Designing a nanobody against a Deinococcus IPT/TIG domain-containing protein

This site on a Deinococcus IPT/TIG domain-containing protein poses a mixed chemical problem. Its strands and loops expose valine, leucine, proline and aromatic side chains alongside lysine and arginine, so a binder has to cover greasy surface while accommodating positive charge.

Target sequence: MRVFFLSSLLTVGAVGLGLTSCAPAAQVAGVTVTPVLIKLSPAAARGENVTVQGRYLGGPATSKVLLGADGNGAGGYAIPASAVVSWTDSQIVFTVPSNAPVGGSWLYVEVGGMRSTGLPFSVRQ

Starting nanobody (VHH): EVQLVESGGGLVQAGGSLRLFCAASGFISSFNYVAWLRQAPGKRREWVAMIDSDGDTAYADSVKDRFTISRDNAKNTVSLQMNSLKPEDTAIYFCAAHEIDETEPPTAKEHWGQGTQVTVSS

This is the structural model for those sequences.
Amino acid sequence: MRVFFLSSLLTVGAVGLGLTSCAPAAQVAGVTVTPVLIKLSPAAARGENVTVQGRYLGGPATSKVLLGADGNGAGGYAIPASAVVSWTDSQIVFTVPSNAPVGGSWLYVEVGGMRSTGLPFSVRQ
Amino acid sequence: EVQLVESGGGLVQAGGSLRLFCAASGFISSFNYVAWLRQAPGKRREWVAMIDSDGDTAYADSVKDRFTISRDNAKNTVSLQMNSLKPEDTAIYFCAAHEIDETEPPTAKEHWGQGTQVTVSS
């Protein structure tokens, strides 16, 4: 516990600032950034790959791709980890799950609980 | 603050055509994309067409080859040409724009119009 305080402090005054909101365990990442989606393949059939371009997309261990949501972000489901082909901070490639419902919806990315705005995406027959 | 206003909706017979317009108070070309969405009674809102800042377009399968989205930067509008209309195209149509602000950590904003009614009679 105390070791964390020693190592990286440029802190603003009280780390326990009140705000607490506490910095993540590493302190190095004291700023939370919402993931941003820029562009994606707007339609794909089940089993096809989709490329998502964005910023601050995190990595697969802390993040998920949500399909099937509405324009307000309600509903939807996370794709399974097995559907991820590659994931970098700026690009995700995933395979449309074989059980994905056909139709148009929105795709979102969540990184550490922070959800992007949605992009239109359609599962084709 | 960006405002979007849709127009061009109305009543049309099946097989007919309508053209919708989306006017923006900011530069329409500065948005990452502009999309048309629709919501039929009792249904979820669904997107139907989009155009991005590079001019690339995409369409939902249900409207592909019947609807055409285009952008007119000089008039600062995005339009949706709807041909071969069917009763199932009856909905409120919304224009939406996705803006990315890249000055800090980048942020994304969505802007929505109030919608325009399209009714296709059989």

Every structure and binding effect described here is a computational prediction, with nothing measured. Numbering runs sequentially along each chain rather than following an antibody scheme.

In the starting model, the binder's framework residues Leu37 and Trp47 lie against target Trp106. CDR1 hydrogen-bonds to the target's backbone, CDR2 offers aspartates to target Lys39, and CDR3 reaches across target Val33, Val36, Arg55 and Tyr56. Each step is made on, and compared with, the best design so far, called the parent sequence.

1. Combining p.Met50Phe with p.Pro105Ser leaves the nanobody a weaker predicted binder. In the parent sequence, Met50 in CDR2 rests on target Pro120, and Pro105 in CDR3 on target Val33. The variant cannot be placed reliably, so explanations are tentative: a rigid ring may fit less easily than methionine, or serine may offer the valine too little nonpolar surface.

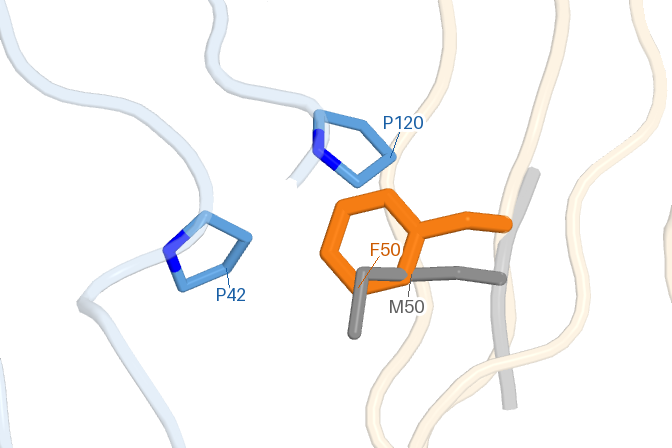
The p.Met50Phe swap beside target Pro42 and Pro120, with the old side chain gray, the new one orange and target residues blue. These views use one predicted model apiece and draw its polar contacts as dashes; some don't hold up in repeat predictions, and the text doesn't count them.

2. With p.Tyr33Arg and p.Pro106Leu, the binder is predicted to be poorer than the parent sequence. Tyr33 in CDR1 covers target Leu119 and Pro120 and hydrogen-bonds to the Gly118 backbone, while Pro106 in CDR3 sits against target Arg55 and Tyr56. No dependable binding geometry emerges afterward. Putting a charge on a greasy patch and loosening the loop are both plausible costs.

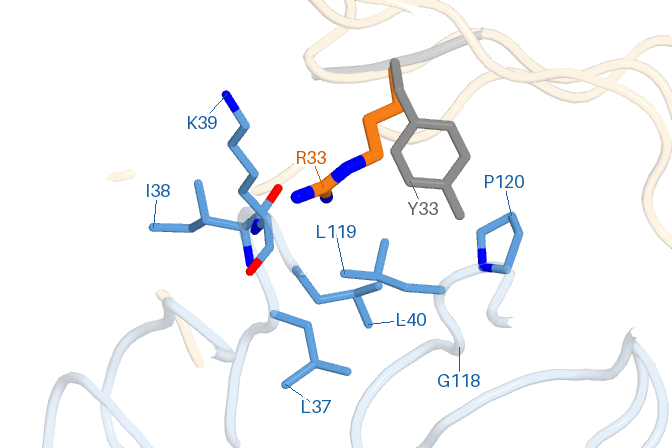
The p.Tyr33Arg swap, overlaid on the earlier design's pose, near target Lys39, Gly118, Leu119 and Pro120.

3. Computed binding strength for the p.Asn32Val and p.His98Ser variant is lower than for the parent sequence. Asn32 in CDR1 hydrogen-bonds to the backbone of target Ile38, which a valine side chain cannot do. His98 in CDR3 hydrogen-bonds to target Thr117 and touches Leu119, and serine may be too short to substitute. The variant's placement is too uncertain to check either idea.

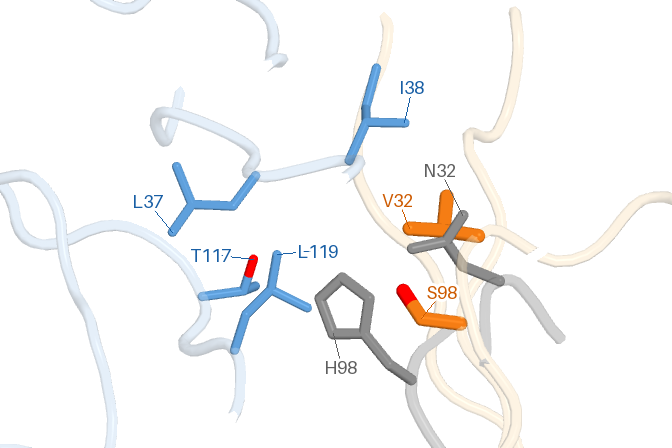
The p.His98Ser and p.Asn32Val swaps with target Leu37, Ile38, Thr117 and Leu119.

4. Introduce p.Asp52Tyr and p.Pro105Leu and you get a large improvement in predicted binding. In CDR2, position 52 trades its salt bridge to target Lys39 for packing against that residue, and binder Asp56 now packs there too. Lysine has a long hydrocarbon stem, which probably suits an aromatic neighbor. In CDR3, Leu105 reaches target Val31 where proline touched Val33. The gain belongs to the pair, and comes despite binder Tyr33 losing its hydrogen bond to target Gly118. Both swaps enter the parent sequence.

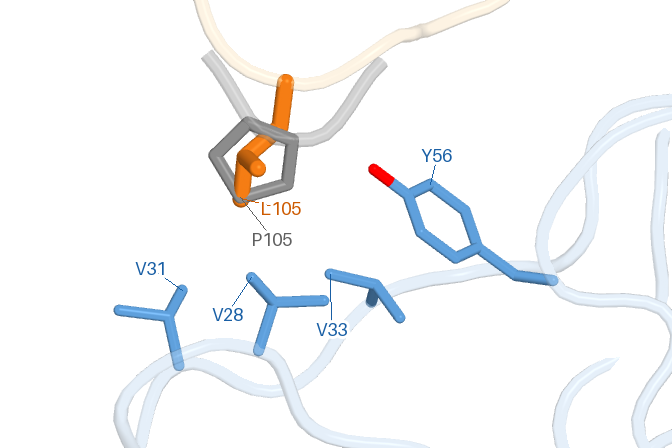
The p.Pro105Leu swap among target Val28, Val31, Val33 and Tyr56.

5. For p.Tyr52Asp with p.Ile100Phe, the computed call is greatly weakened binding. The restored aspartate only grazes target Lys39, and packing is lost between binder Asp56 and that lysine, and between binder Ala108 and target Thr117. Phe100 in CDR3 keeps isoleucine's contacts with target Val36 and Ile38 and adds Arg55, while binder His98 gains contacts with target Leu37 and Leu119. These additions apparently cannot offset the losses.

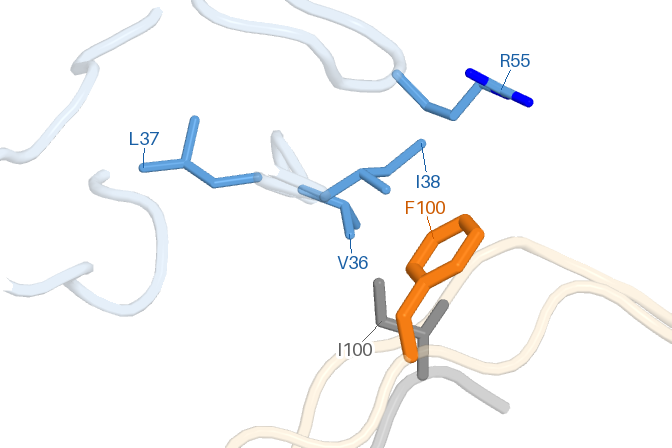
The p.Ile100Phe swap beside target Val36, Leu37, Ile38 and Arg55.

6. Pairing p.Tyr52Asp with p.Thr103Gly leaves a much weaker binder in the prediction. Asp52 does regain its salt bridge to target Lys39, but neither it nor binder Asp56 now packs against the lysine, and binder Ile100 leaves target Val36. Charge pairing seems a poor substitute for the ring. Position 103 in CDR3 has no lasting target contact either way, though glycine could make the loop floppier.

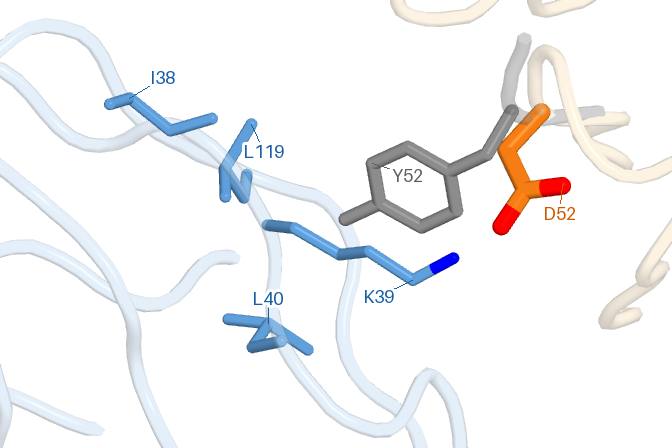
The p.Tyr52Asp swap with target Ile38, Lys39, Leu40 and Leu119.

7. Put p.His98Gln and p.Ile100Asp in the binder, and it is expected to be far poorer than the parent sequence. Beforehand, these CDR3 residues supply a hydrogen bond to target Thr117 and nonpolar contact with target Val36 and Ile38, respectively. The variant has no trustworthy docked arrangement. Stripping water from an aspartate beside those hydrophobic residues would be costly, although glutamine may contribute too.

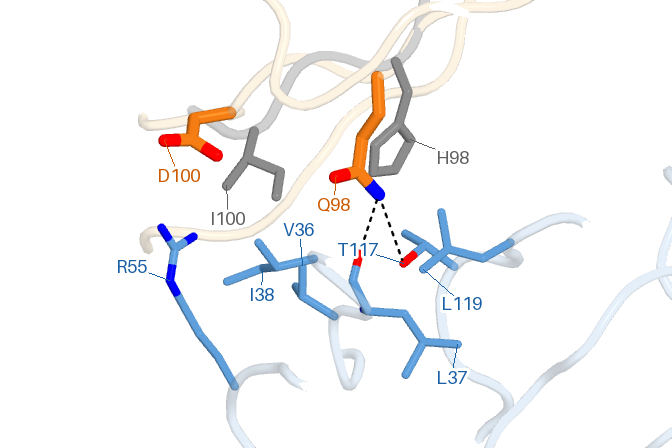
The p.His98Gln and p.Ile100Asp swaps near target Val36, Ile38, Arg55 and Thr117.

8. Modelled binding strength for the p.Asn32Gly and p.Asp54Tyr variant is far below that of the parent sequence. There, binder Asn32 both touches and hydrogen-bonds to target Ile38, and Asp54 in CDR2 forms a salt bridge with target Lys39. The swaps remove the amide and the charge responsible, a plausible cause, but the new contacts cannot be read with confidence.

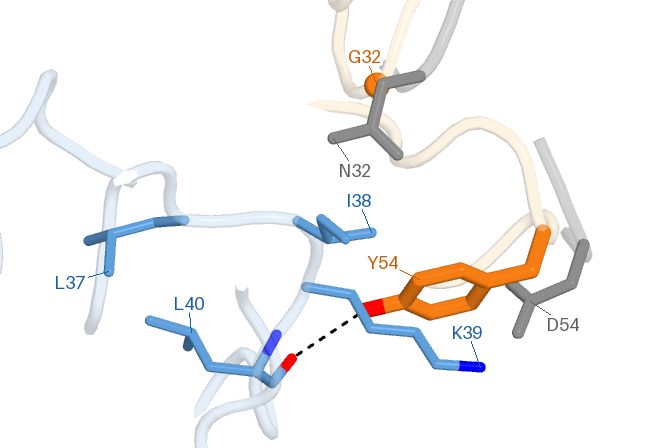
The p.Asp54Tyr and p.Asn32Gly swaps along target Leu37, Ile38, Lys39 and Leu40.

9. Introduce p.Tyr33Leu and p.Ala108Val and the result is an improvement in predicted binding. Val108 in CDR3 keeps alanine's contact with target Thr117 and extends to Val36. Binder Leu33 merely brushes target Leu119 and Pro120, which tyrosine covered. The extra nonpolar bulk at 108 is the more obvious explanation, though this step does not separate the two. Both swaps are carried forward.

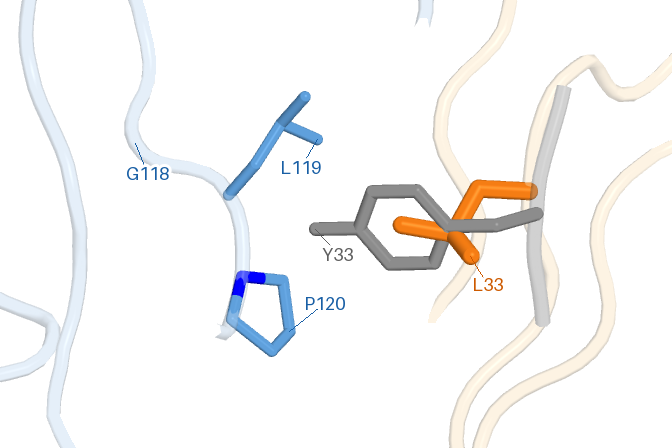
The p.Tyr33Leu swap beside target Gly118, Leu119 and Pro120.

10. For p.Tyr52Asp with p.Leu105Pro, the prediction is sharply weakened binding relative to the parent sequence. Binder position 52 again exchanges packing against target Lys39 for a salt bridge. Binder Leu105, which by now spans target Val28, Val31 and Val33, gives way to a proline touching only Val33. Binder Glu104 also takes over the target Arg55 salt bridge from Glu102 and hydrogen-bonds to target Tyr56. Lost packing in either loop could be responsible.

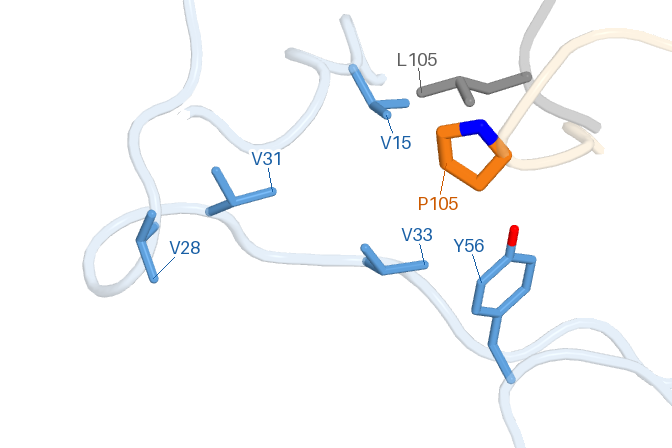
The p.Leu105Pro swap with target Val15, Val28, Val31, Val33 and Tyr56.

11. Together, p.Asn32Leu and p.Glu102Trp leave a far weaker predicted binder. Binder Leu32 still touches target Ile38 but lacks asparagine's hydrogen bond to its backbone. In CDR3, Trp102 also settles on Ile38, giving up glutamate's salt bridge with target Arg55, and binder Val108 loses target Val36. Greasy contact seems not to repay the loss of well-matched polar interactions here.

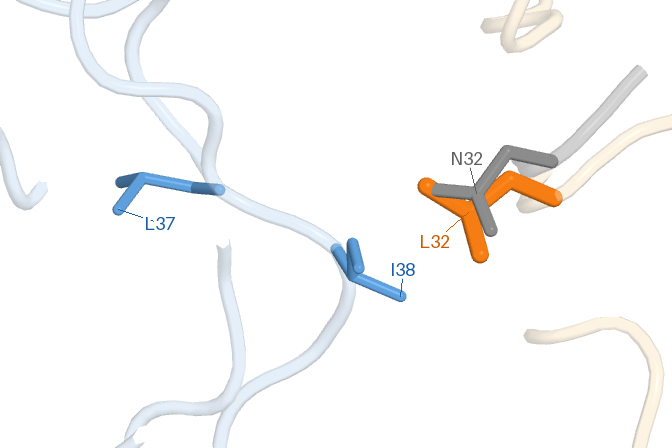
The p.Asn32Leu swap next to target Leu37 and Ile38.

12. With p.Leu33Ile and p.Tyr52Thr, the binder is computed to be much poorer than the parent sequence. Binder Leu33 has only glancing contact with target Leu119 and Pro120, whereas Tyr52 lies against target Lys39. The variant settles into no convincing position. Losing the ring is the likelier cause, though isoleucine's branching near the backbone could also disturb CDR1.

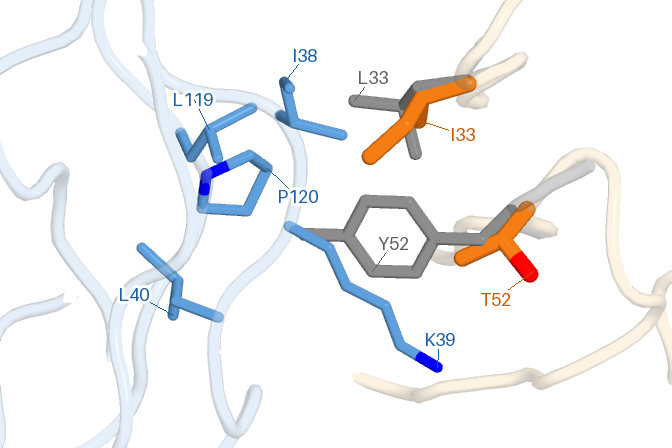
The p.Tyr52Thr and p.Leu33Ile swaps, overlaid on the earlier design's pose, near target Lys39, Leu119 and Pro120.

13. Predicted binding strength for the p.His98Ile and p.Val108Thr variant is much lower than for the parent sequence. Binder position 98 only skims target Gly118 and Leu119, before and after. Binder Thr108 keeps target Thr117 but loses Val36, as might follow from replacing a methyl with a hydroxyl. Such modest contact changes do not fully explain so large a drop.

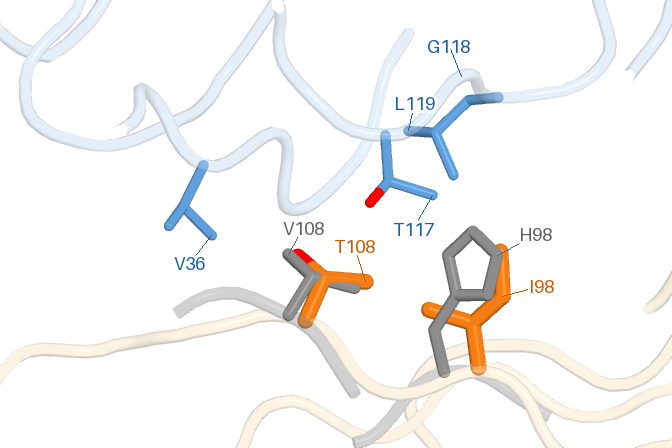
The p.Val108Thr and p.His98Ile swaps with target Val36, Thr117, Gly118 and Leu119.

14. Make p.Asp54Trp and p.Thr107Leu and you get a steep decline in modelled binding. In the parent sequence, Asp54 pairs with the charge of target Lys39, while Thr107 in CDR3 hardly reaches target Val36. The variant's orientation is unresolved. The missing salt bridge is a reasonable suspect, as is the added bulk.

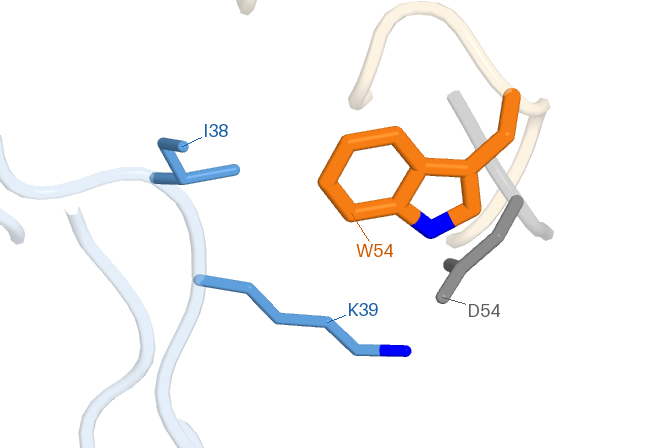
The p.Asp54Trp swap beside target Ile38 and Lys39.

15. For p.Asp54Thr with p.Pro106Ala, the computed verdict is greatly weakened binding. Binder Thr54 offers target Lys39 a hydrogen bond in place of a salt bridge. Binder Ala106 still touches target Tyr56 and adds a backbone hydrogen bond to it, but loses proline's contact with target Arg55. The new hydrogen bonds apparently cannot replace the charge, the proline ring, or both.

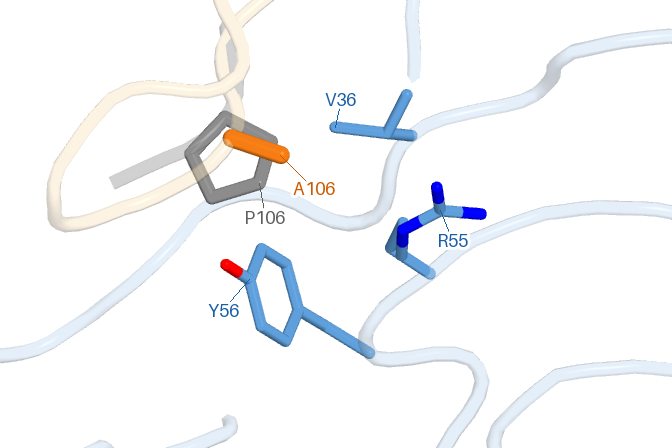
The p.Pro106Ala swap near target Val36, Arg55 and Tyr56.

16. Combining p.Met50Tyr with p.Asp56Trp leaves a binder predicted to be about equally good. Binder Tyr50 covers target Pro42 and Pro120, as methionine does in the parent sequence, so an aromatic ring can fit here. Binder Trp56 gives up the salt bridge to target Lys39 but stays against it and adds Pro42, perhaps an even trade. Neither swap is kept.

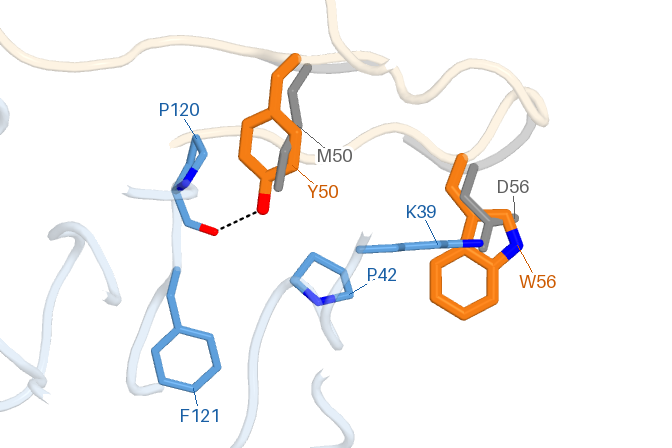
The p.Met50Tyr and p.Asp56Trp swaps with target Lys39, Pro42, Pro120 and Phe121.

17. With p.Leu33Tyr and p.Leu105Pro, the binder is expected to be roughly on par with the parent sequence, which is retained. Binder Tyr33 restores close contact with target Leu119 and Pro120. Binder Pro105 gives up target Val28 and Val31, touching Val33 and Tyr56, and binder Glu104 again replaces Glu102 at target Arg55 and hydrogen-bonds to Tyr56. Since the same proline is tolerated here, the drop in step 10 probably owes more to losing Tyr52, although Tyr33 may be compensating.

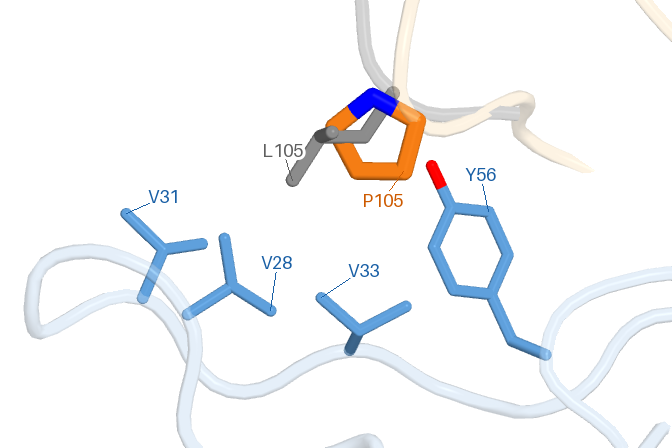
The p.Leu105Pro swap among target Val28, Val31, Val33 and Tyr56.

The best design overall comes from step 9. It carries p.Tyr33Leu, p.Asp52Tyr, p.Pro105Leu and p.Ala108Val, has a confidently modelled interface, and is predicted to bind far better than the start.

Final sequence: EVQLVESGGGLVQAGGSLRLFCAASGFISSFNLVAWLRQAPGKRREWVAMIYSDGDTAYADSVKDRFTISRDNAKNTVSLQMNSLKPEDTAIYFCAAHEIDETELPTVKEHWGQGTQVTVSS

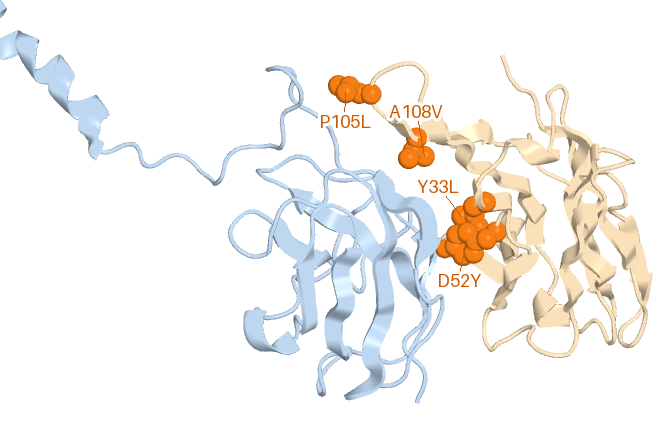
The whole final complex, with the target pale blue, the binder pale orange and side chains that differ from the start as orange spheres.

So what does this target want? Because the swaps come in pairs, preferences at single positions are inferences. The predictions most consistently favor tyrosine at binder position 52, lying against target Lys39, with binder Asp54 supplying the countercharge. Every variant that gives up Tyr52 or Asp54 fares far worse, whereas binder position 56 can trade its charge for packing, at least alongside Tyr50.

In CDR3, the predictions favor a small hydrophobe such as Val108 against target Val36 and Thr117, Pro106 against target Arg55 and Tyr56, and a glutamate within reach of that arginine. Binder Leu105 suits the target's valine-rich loop, though proline does about as well when paired with Tyr33. In CDR1, they favor the Asn32 amide for bonding to the backbone of target Ile38. Binder position 50 accepts methionine or tyrosine over the target's prolines. Framework Leu37 and Trp47 cover target Trp106 in both the starting and final models, but are never varied.

The binder changes to avoid, on these predictions, are charge at 33 or 100, small polar residues at 52, a hydroxyl at 108, and bulky hydrophobes in place of Asn32, Asp54 or Glu102. His98 is also best left alone, since every variant replacing it does worse despite its slight contact in the final model.